Target, a TerB family tellurite resistance protein from an unclassified Thiothrix (possibly one domain of it): MGFFDSFRKQQKPEFTCNEDAVITLMVAMGSIDGELDQNELLALVGLARVNTSLNGASLERSFQFAVKYLKANGAAQSAVDAFSYLPGELHATALSFACLVTMADGVVTNEEESKLMELAEVSNLSEAESQAVINTCIAIMKPVA

Starting antibody Fv: VH: EVQLQESGPSLVKPSQTLSLTCSVTGDSISKRKWSWIRKFPGNKLEYMGYIAATGDTEYHPSLKSRISITRDTSKNQHYLQLSSVTTEDTATYYCANLWRDYWGEGTLVTVSA VL: DIVLTQSPATLSVTPGDSVSLSCRASQSVDNFLHWYQQKSHESPRLLIKYTTTLMSGIPSRFSGSGSGTDFTLSINSVETEDFGMYFCQQSYDKIHTFGGGTKLEIK

Predicted complex (target, then binder):
């Protein structure tokens, strides 16, 4: 072991609560260029607030944490890390949030669906359970007009 | 490039514990679901179980009393232990990630006196 | 366990023939049915996932069809490198199962 653990192993922000992990997953799935403008923030806040645990929480702090995490680790690693932090009983919930963010424009491509199944691979969900979540989110996001 | 390699004894006596190691290079085992599959003489494949990224495990019901899948993320290895083996456990053992079609080369384990 | 029954157990053909391999599930697996090829002394190789999706690098003479409980792997104009074992596998349950295999051999 060398004299530089920090040289060989970079410290990254650590999750301390489920809310931070869910918000980080959402930011990672929704971020394209590494910066989160006000319109993107409002859209993500809107989706997060459908969950009662996230409706009353200080989401600004969680979003600030998530942006810092994303900056340190990149989008793909951040999504996997956040998903892996969450307990197994929240994996369907987490996948649902990832779906909603991915599907926010109302159009679902085969590539997007494949990306979501790839994310679900880290979970203890069966493929059938994962597909059921995705199908439900597709139905919810279908334009009504 | 991701590579999986099984290692362990090729001969095990009945009633002993079969212990195999899967060494993974090119990917982090903490991010994936890793499975063990075995192929019996006569070309029958059996999915034995997996360890998920969370560390949770699921096992084939017929093996549940004898099987353990564990991991050491610092070594990037996962392990199969199968206790109380009999000659019926003679097979080629594979570690795999089926979603990504990653397979080890397989290792033949013979159980005989 | 979801049982996958493959038929025939052996299929003897001449290169150039077209063949179909059957896999029947004991209950519906929706489209979570996959096909593998395994040649002697090699690890299995995924040919088709989700019933119909051909994997990258697999020749277009391979195709899959079916749904629910009845599935077919088709090989148009078998080539000499195609001889070997073929397995279906379901991923509907967390604990997957494989079919008993079909051996494709030269007549």
């Amino acid at each position: 072991m060398g004299f530089f653990d920090s040289f060989r192993k970079q410290q990254k922000p650590e999750f301390t609560c489920n809310e931070d992990a869910v918000i980080t997953l959402m930011v990672a799935m929704g971020s394209i260029d590494g910066e989160l403008d006000q319109n993107e923030l409002l859209a993500l806040v809107g989706l997060a607030r459908v969950n009662t645990s996230l409706n009353g929480a200080s989401l600004e702090r969680s979003f600030q944490f998530a942006v810092k995490y994303l900056k340190a680790n990149g989008a793909a690693q951040s999504a996997v890390d956040a998903f892996s932090y969450l307990p197994g009983e929240l994996h369907a919930t987490a996948l649902s949030f990832a779906c909603l963010v991915t599907m926010a424009d109302g159009v679902v491509t085969n590539e997007e669906e494949s990306k979501l199944m790839e994310l679900a691979e880290v979970s203890n969900l069966s493929e059938a359970e994962s597909q059921a979540v995705i199908n439900t989110c597709i139905a919810i996001m279908k334009p009504v007009a | 490039e991701v590579q999986l390699q099984e290692s362990g004894p090729s001969l095990v006596k009945p009633s002993q514990t079969l212990s195999l190691t899967c060494s993974v290079t090119g990917d982090s085992i903490s991010k994936r679901k890793w499975s063990w599959i075995r192929k019996f003489p006569g070309n029958k494949l059996e999915y034995m179980g997996y360890i998920a990224a969370t560390g949770d495990t699921e096992y084939h019901p017929s093996l549940k009393s004898r099987i353990s899948i564990t991991r050491d993320t610092s070594k990037n290895q996962h392990y199969l232990q199968l206790s109380s083996v009999t000659t019926e456990d003679t097979a080629t053992y594979y570690c795999a990630n089926l979603w990504r079609d990653y397979w080890g080369e397989g290792t033949l384990v013979t159980v005989s006196a | 366990d979801i049982v996958l029954t493959q038929s025939p157990a052996t299929l003897s053909v001449t290169p150039g023939d077209s063949v179909s391999l059957s896999c029947r599930a004991s209950q519906s697996v929706d489209n979570f049915l996959h096909w593998y090829q395994q040649k002697s002394h090699e690890s299995p190789r995924l040919l088709i996932k989700y019933t119909t999706t051909l994997m990258s690098g697999i020749p277009s003479r391979f195709s899959g069809s079916g749904s629910g409980t009845d599935f077919t792997l088709s090989i148009n104009s078998v080539e000499t490198e195609d001889f070997g074992m073929y397995f279906c596998q379901q991923s509907y349950d967390k604990i997957h199962t494989f079919g008993g295999g079909t051996k494709l051999e030269i007549k």

The site is a largely helical surface, with acidic Glu118, Glu121 and Glu127 beside nonpolar Val80, Met117 and Val122, and a loop from Ser123 to Ser126. Antibody residues carry H: (heavy) or L: (light), numbered sequentially along each chain; unprefixed residues are the target's. Every structure and binding outcome here comes from computation, not measurement.

## Candidate 1

H:N97K/L:F32N/L:S91H replaces three contact residues. H:Asn97 hydrogen-bonds to Glu121, L:Ser91 to Glu127, and L:Phe32 lies against Glu127, Ala128 and Gln131. The variant is predicted to perform far worse than the starting design. The complex cannot be placed reliably, so contacts offer no explanation.

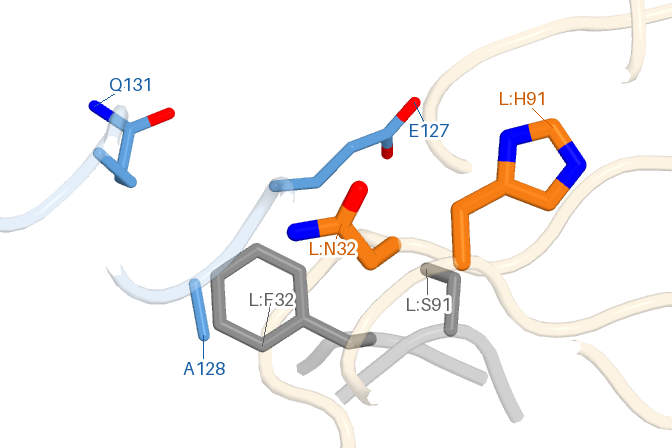
L:F32N and L:S91H near Glu127, Ala128 and Gln131, with old side chains gray, new ones orange and target residues blue. In every panel, a dashed line is a polar contact in that particular model; the text goes by what most predictions agree on, which may be fewer bonds.

## Candidate 2

H:E58S/L:Y92A shortens a glutamate that grazes Asn124 and a tyrosine resting on Ala128. The pair leaves the predicted interaction essentially unchanged. H:Ser58 makes no lasting contact, while the L:Ala92 backbone hydrogen-bonds to Ser126 and H:Lys31 gains a salt bridge to Asp81. The tyrosine ring seems dispensable here.

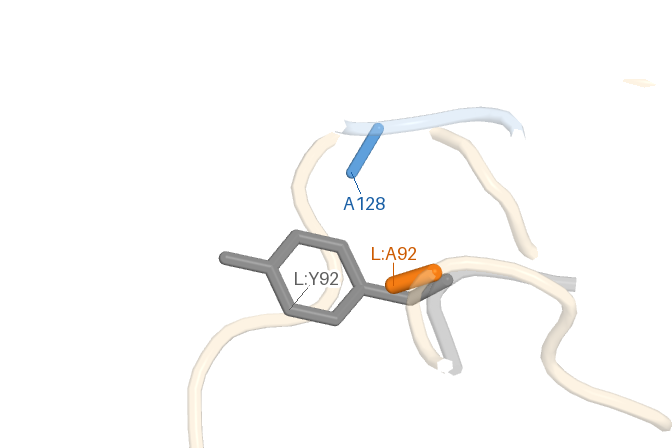
L:Y92A beside Ala128.

## Candidate 3

In H:Y50H/A53Q/N97S, the outgoing tyrosine hydrogen-bonds to Asn124, the alanine contacts Val122 and the asparagine bonds to Glu121. Together they are a setback for predicted binding. H:Gln53 reaches Val80 and Val122, but H:His50 and H:Ser97 make no stable contact, and the Glu121 salt bridge passes from H:Arg100 to H:Lys33. The lost hydrogen bonds may be the cost.

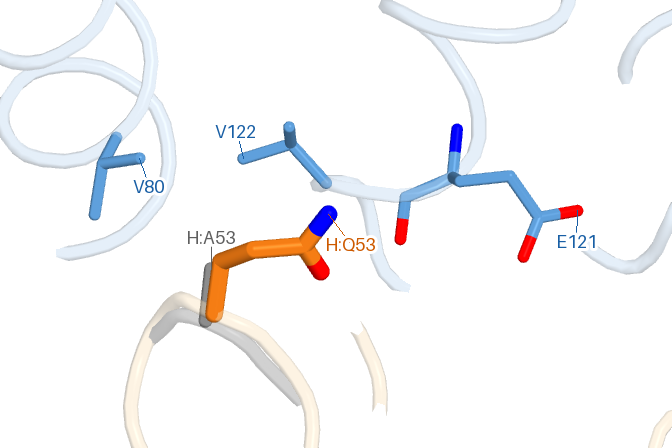
H:A53Q with Val80, Glu121 and Val122, the old binder overlaid on the new pose.

## Candidate 4

H:N97F/L:S91N replaces hydrogen-bond partners of Glu121 and Glu127. The computed outcome, relative to the starting design, is a large loss. H:Phe97 finds no partner, L:Asn91 touches Glu127 without bonding, and H:Arg100 loses its bridge to Glu121. These carboxylates probably need well-placed donors.

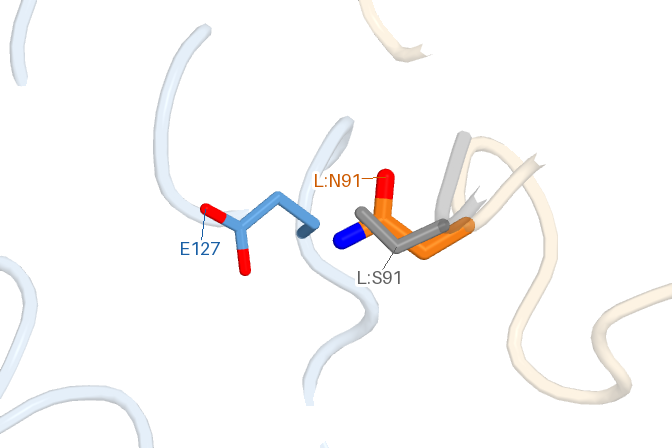
L:S91N beside Glu127.

## Candidate 5

H:S30G/W99R changes a serine with no regular contact and a CDR-H3 tryptophan lying across Met117, Glu118, Glu121 and Glu127. Predicted binding strength grows, making this the best design so far. H:Arg99 keeps the Met117 contact and forms a salt bridge with Glu121, while H:Gly30 brushes Val80. Positive charge plausibly suits this acidic patch, though the glycine may contribute.

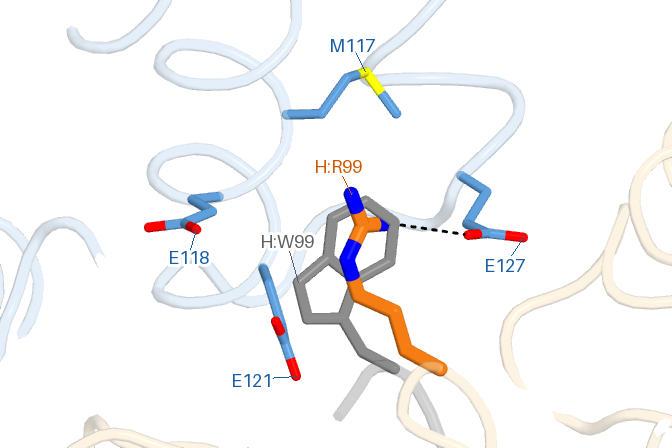
H:W99R among Met117, Glu118, Glu121 and Glu127.

## Candidate 6

H:I29V/L:D93G trims an isoleucine with no lasting target contact and an aspartate that skims Ser126. The variant is predicted to outperform the best design so far, and replaces it. The contacts are unchanged and do not explain the gain, although removing negative charge near an acidic surface could help.

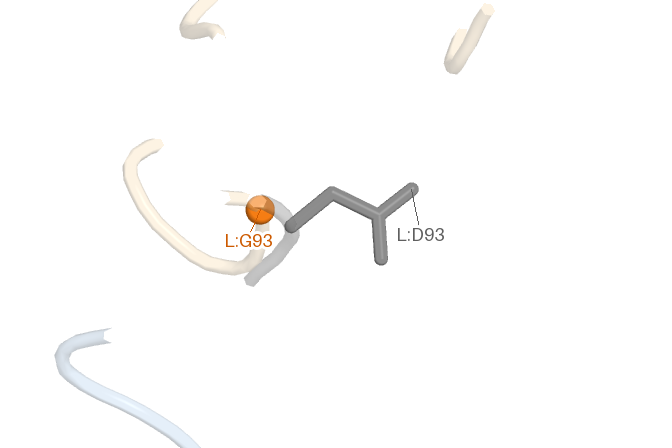
L:D93G, with no target residue close enough to draw.

## Candidate 7

L:H34R/Y50N concerns Glu127, which the histidine grazes and the tyrosine hydrogen-bonds to. The modelled interaction holds about level, and neither mutation is kept. L:Arg34 forms a salt bridge with Glu127 while L:Asn50 nearly loses touch, so one polar contact may simply replace another.

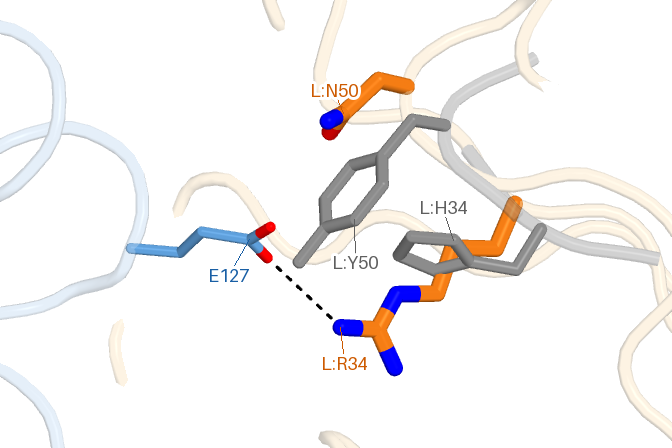
L:Y50N and L:H34R around Glu127.

## Candidate 8

H:R100W/L:Y92S removes salt bridges to Glu118 and Glu121 and the ring against Ala128. This is a setback for predicted binding. H:Trp100 only brushes Glu118, and L:Ser92 makes a backbone-to-backbone hydrogen bond with Ala128. Since alanine was tolerated at L:92, the lost arginine is the likelier cause.

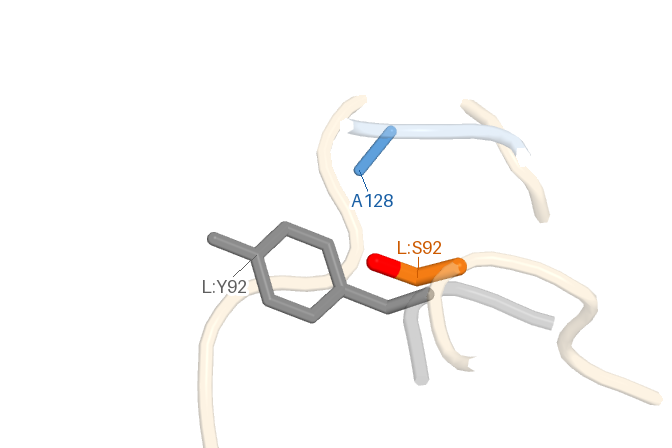
L:Y92S beside Ala128.

## Candidate 9

H:K31L/D56A/R99F replaces a lysine now against Ala76, an aspartate with no stable contact, and the arginine bridging to Glu121. The computed outcome is a gain, and all three are carried forward. H:Leu31 contacts Ala76 and Gln77, H:Ala56 grazes Asn124, and H:Phe99 covers Met117, Glu118 and Glu121. H:Thr54 gains a hydrogen bond to Asn124. Added nonpolar contact may outweigh the lost salt bridges, which include those from H:Arg32 and H:Arg100 to Glu118.

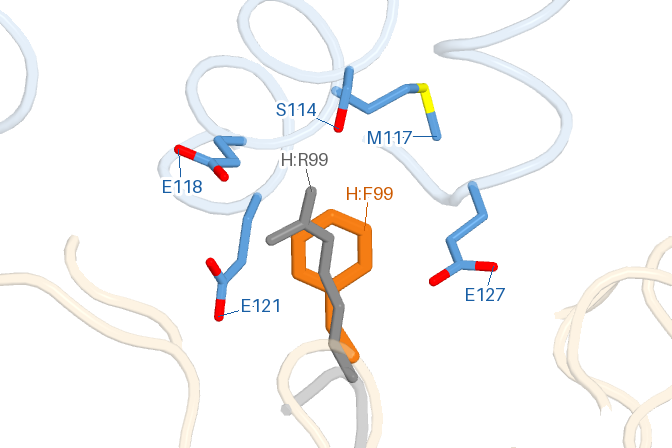
H:R99F with Ser114, Met117, Glu118, Glu121 and Glu127.

## Candidate 10

H:R32H/H:F99R/L:G93D changes an arginine grazing Glu121, the phenylalanine over Met117, Glu118 and Glu121, and a glycine skimming Ser126. Predicted binding strength persists, so the best design so far stands. H:Arg99 covers the same residues and bridges to Glu121 and Glu127, but H:Asn97 and H:Arg100 lose their bonds to Glu121, and H:Thr54 its bond to Asn124. H:His32 and L:Asp93 contribute little contact. Gains and losses appear to cancel.

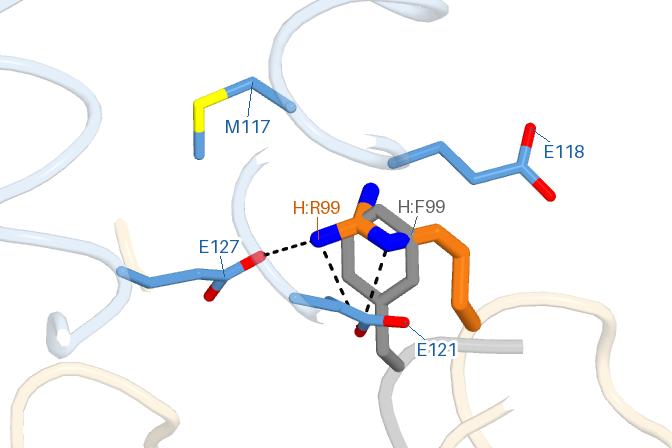
H:F99R among Met117, Glu118, Glu121 and Glu127.

## Candidate 11

H:N97G/L:Y92P removes a hydrogen bond to Glu121 and the ring on Ala128. The variant is predicted to perform far worse than the best design so far. The L:Pro92 backbone bonds to Ser126 and Ala128, but H:Gly97 has no stable contact, and H:Phe99 shifts from Met117 and Glu118 toward Glu127. The asparagine may help position CDR-H3, though proline could also strain CDR-L3.

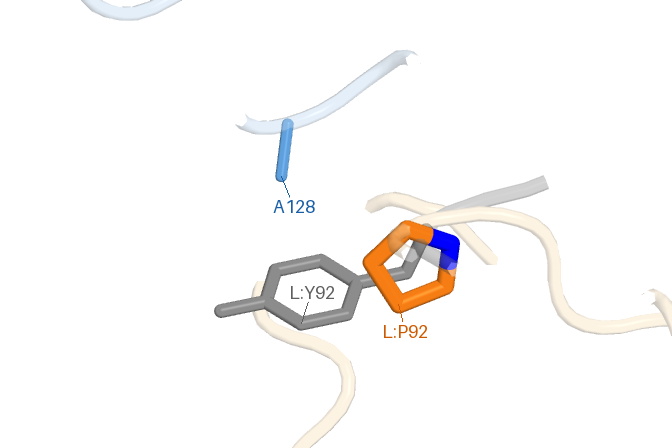
L:Y92P beside Ala128.

## Candidate 12

H:L31D/A52L replaces the leucine against Ala76 and Gln77 and an alanine just reaching Ser123 and Asn124. The pair greatly weakens the modelled interaction. H:Asp31 only skims Gln77, Val80 and Val122, while H:Leu52 presses on Asn124, which loses its bond to H:Thr54. A carboxylate probably suits this mostly nonpolar patch poorly, and the new leucine may crowd the loop.

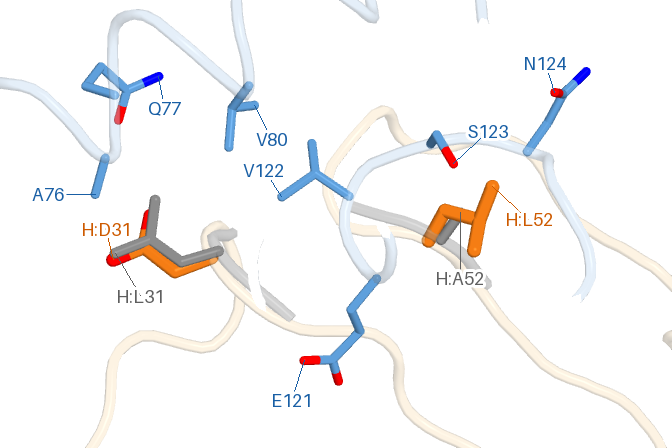
H:L31D and H:A52L with Ala76, Gln77, Val80, Val122, Ser123 and Asn124.

## Candidate 13

H:L31I/H:T54I/L:S91T alters the leucine on Ala76 and Gln77, a threonine that contacts Phe83 and Ser84 and bonds to Asn124, and the serine bonded to Glu127. The combination is a setback for predicted binding. H:Ile31 meets Ala76 and Val80, and L:Thr91 keeps its bond. H:Ile54 adds Val122 but has no hydroxyl for Asn124, and H:Asn97 releases Glu121. The extra packing apparently fails to repay those hydrogen bonds.

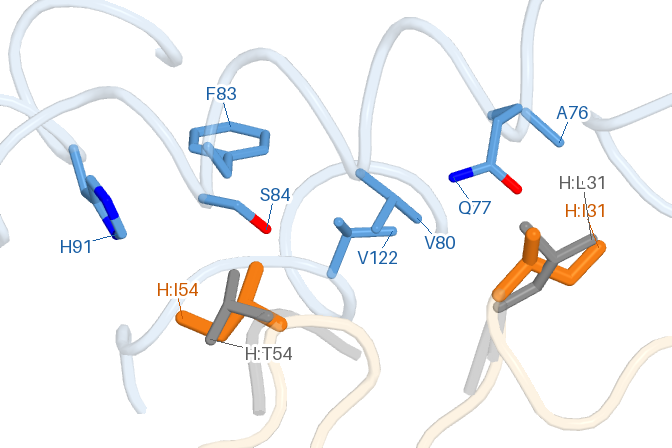
H:T54I and H:L31I with Ala76, Gln77, Val80, Phe83, Ser84 and Val122.

## Candidate 14

H:R32N/F99M/R100E replaces an arginine grazing Glu121, the ring over Met117, Glu118 and Glu121, and the arginine bridging to Glu121. The computed outcome is a large loss. H:Met99 touches only Glu121, H:Asn32 and H:Glu100 make no lasting contact, and H:Asn97 loses its bond. Removing two positive charges and adding a negative one likely clashes with the target's glutamates.

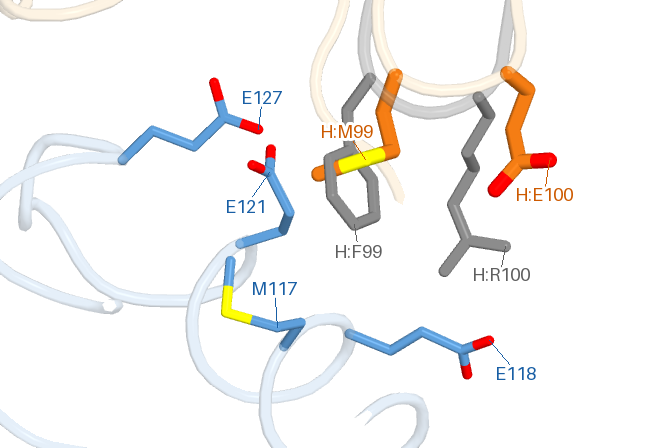
H:F99M and H:R100E with Met117, Glu118, Glu121 and Glu127.

## The best design

Candidate 9 is the best overall, carrying H:I29V/S30G/K31L/D56A/W99F and L:D93G. It is predicted to bind far better than the start, with a confidently modelled interface.

Final sequence: VH: EVQLQESGPSLVKPSQTLSLTCSVTGDSVGLRKWSWIRKFPGNKLEYMGYIAATGATEYHPSLKSRISITRDTSKNQHYLQLSSVTTEDTATYYCANLFRDYWGEGTLVTVSA VL: DIVLTQSPATLSVTPGDSVSLSCRASQSVDNFLHWYQQKSHESPRLLIKYTTTLMSGIPSRFSGSGSGTDFTLSINSVETEDFGMYFCQQSYGKIHTFGGGTKLEIK

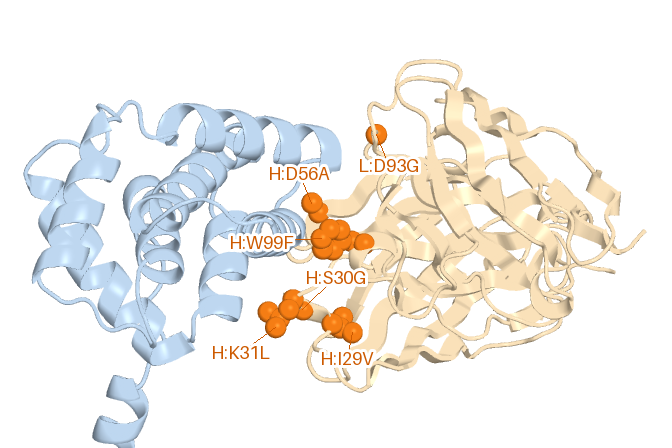
The final complex, target pale blue and binder pale orange, with side chains that differ from the start as orange spheres.

## What this target wants

Mutations always came in groups, so single-position preferences are inferences. The predictions favor donors and positive charge at the glutamates: H:Asn97 and H:Arg100 for Glu121, L:Ser91 and L:Tyr50 for Glu127. H:99 suits a large side chain over Met117, either phenylalanine or arginine.

Around these, they favor H:Leu31 against Ala76 and Gln77, H:Ala53 on Val80 and Val122, and L:Phe32 across Glu127, Ala128 and Gln131. H:Thr54 supplies both packing against Phe83 and a hydrogen bond to Asn124, whose backbone bonds to L:Lys94. L:92 appears to tolerate alanine.

The predictions disfavor acidic residues at H:31 or H:100, bulk at H:52, and losing the H:54 hydroxyl. Every candidate replacing H:Asn97, H:Arg100 or L:Ser91 lost predicted binding, so these are best left in place.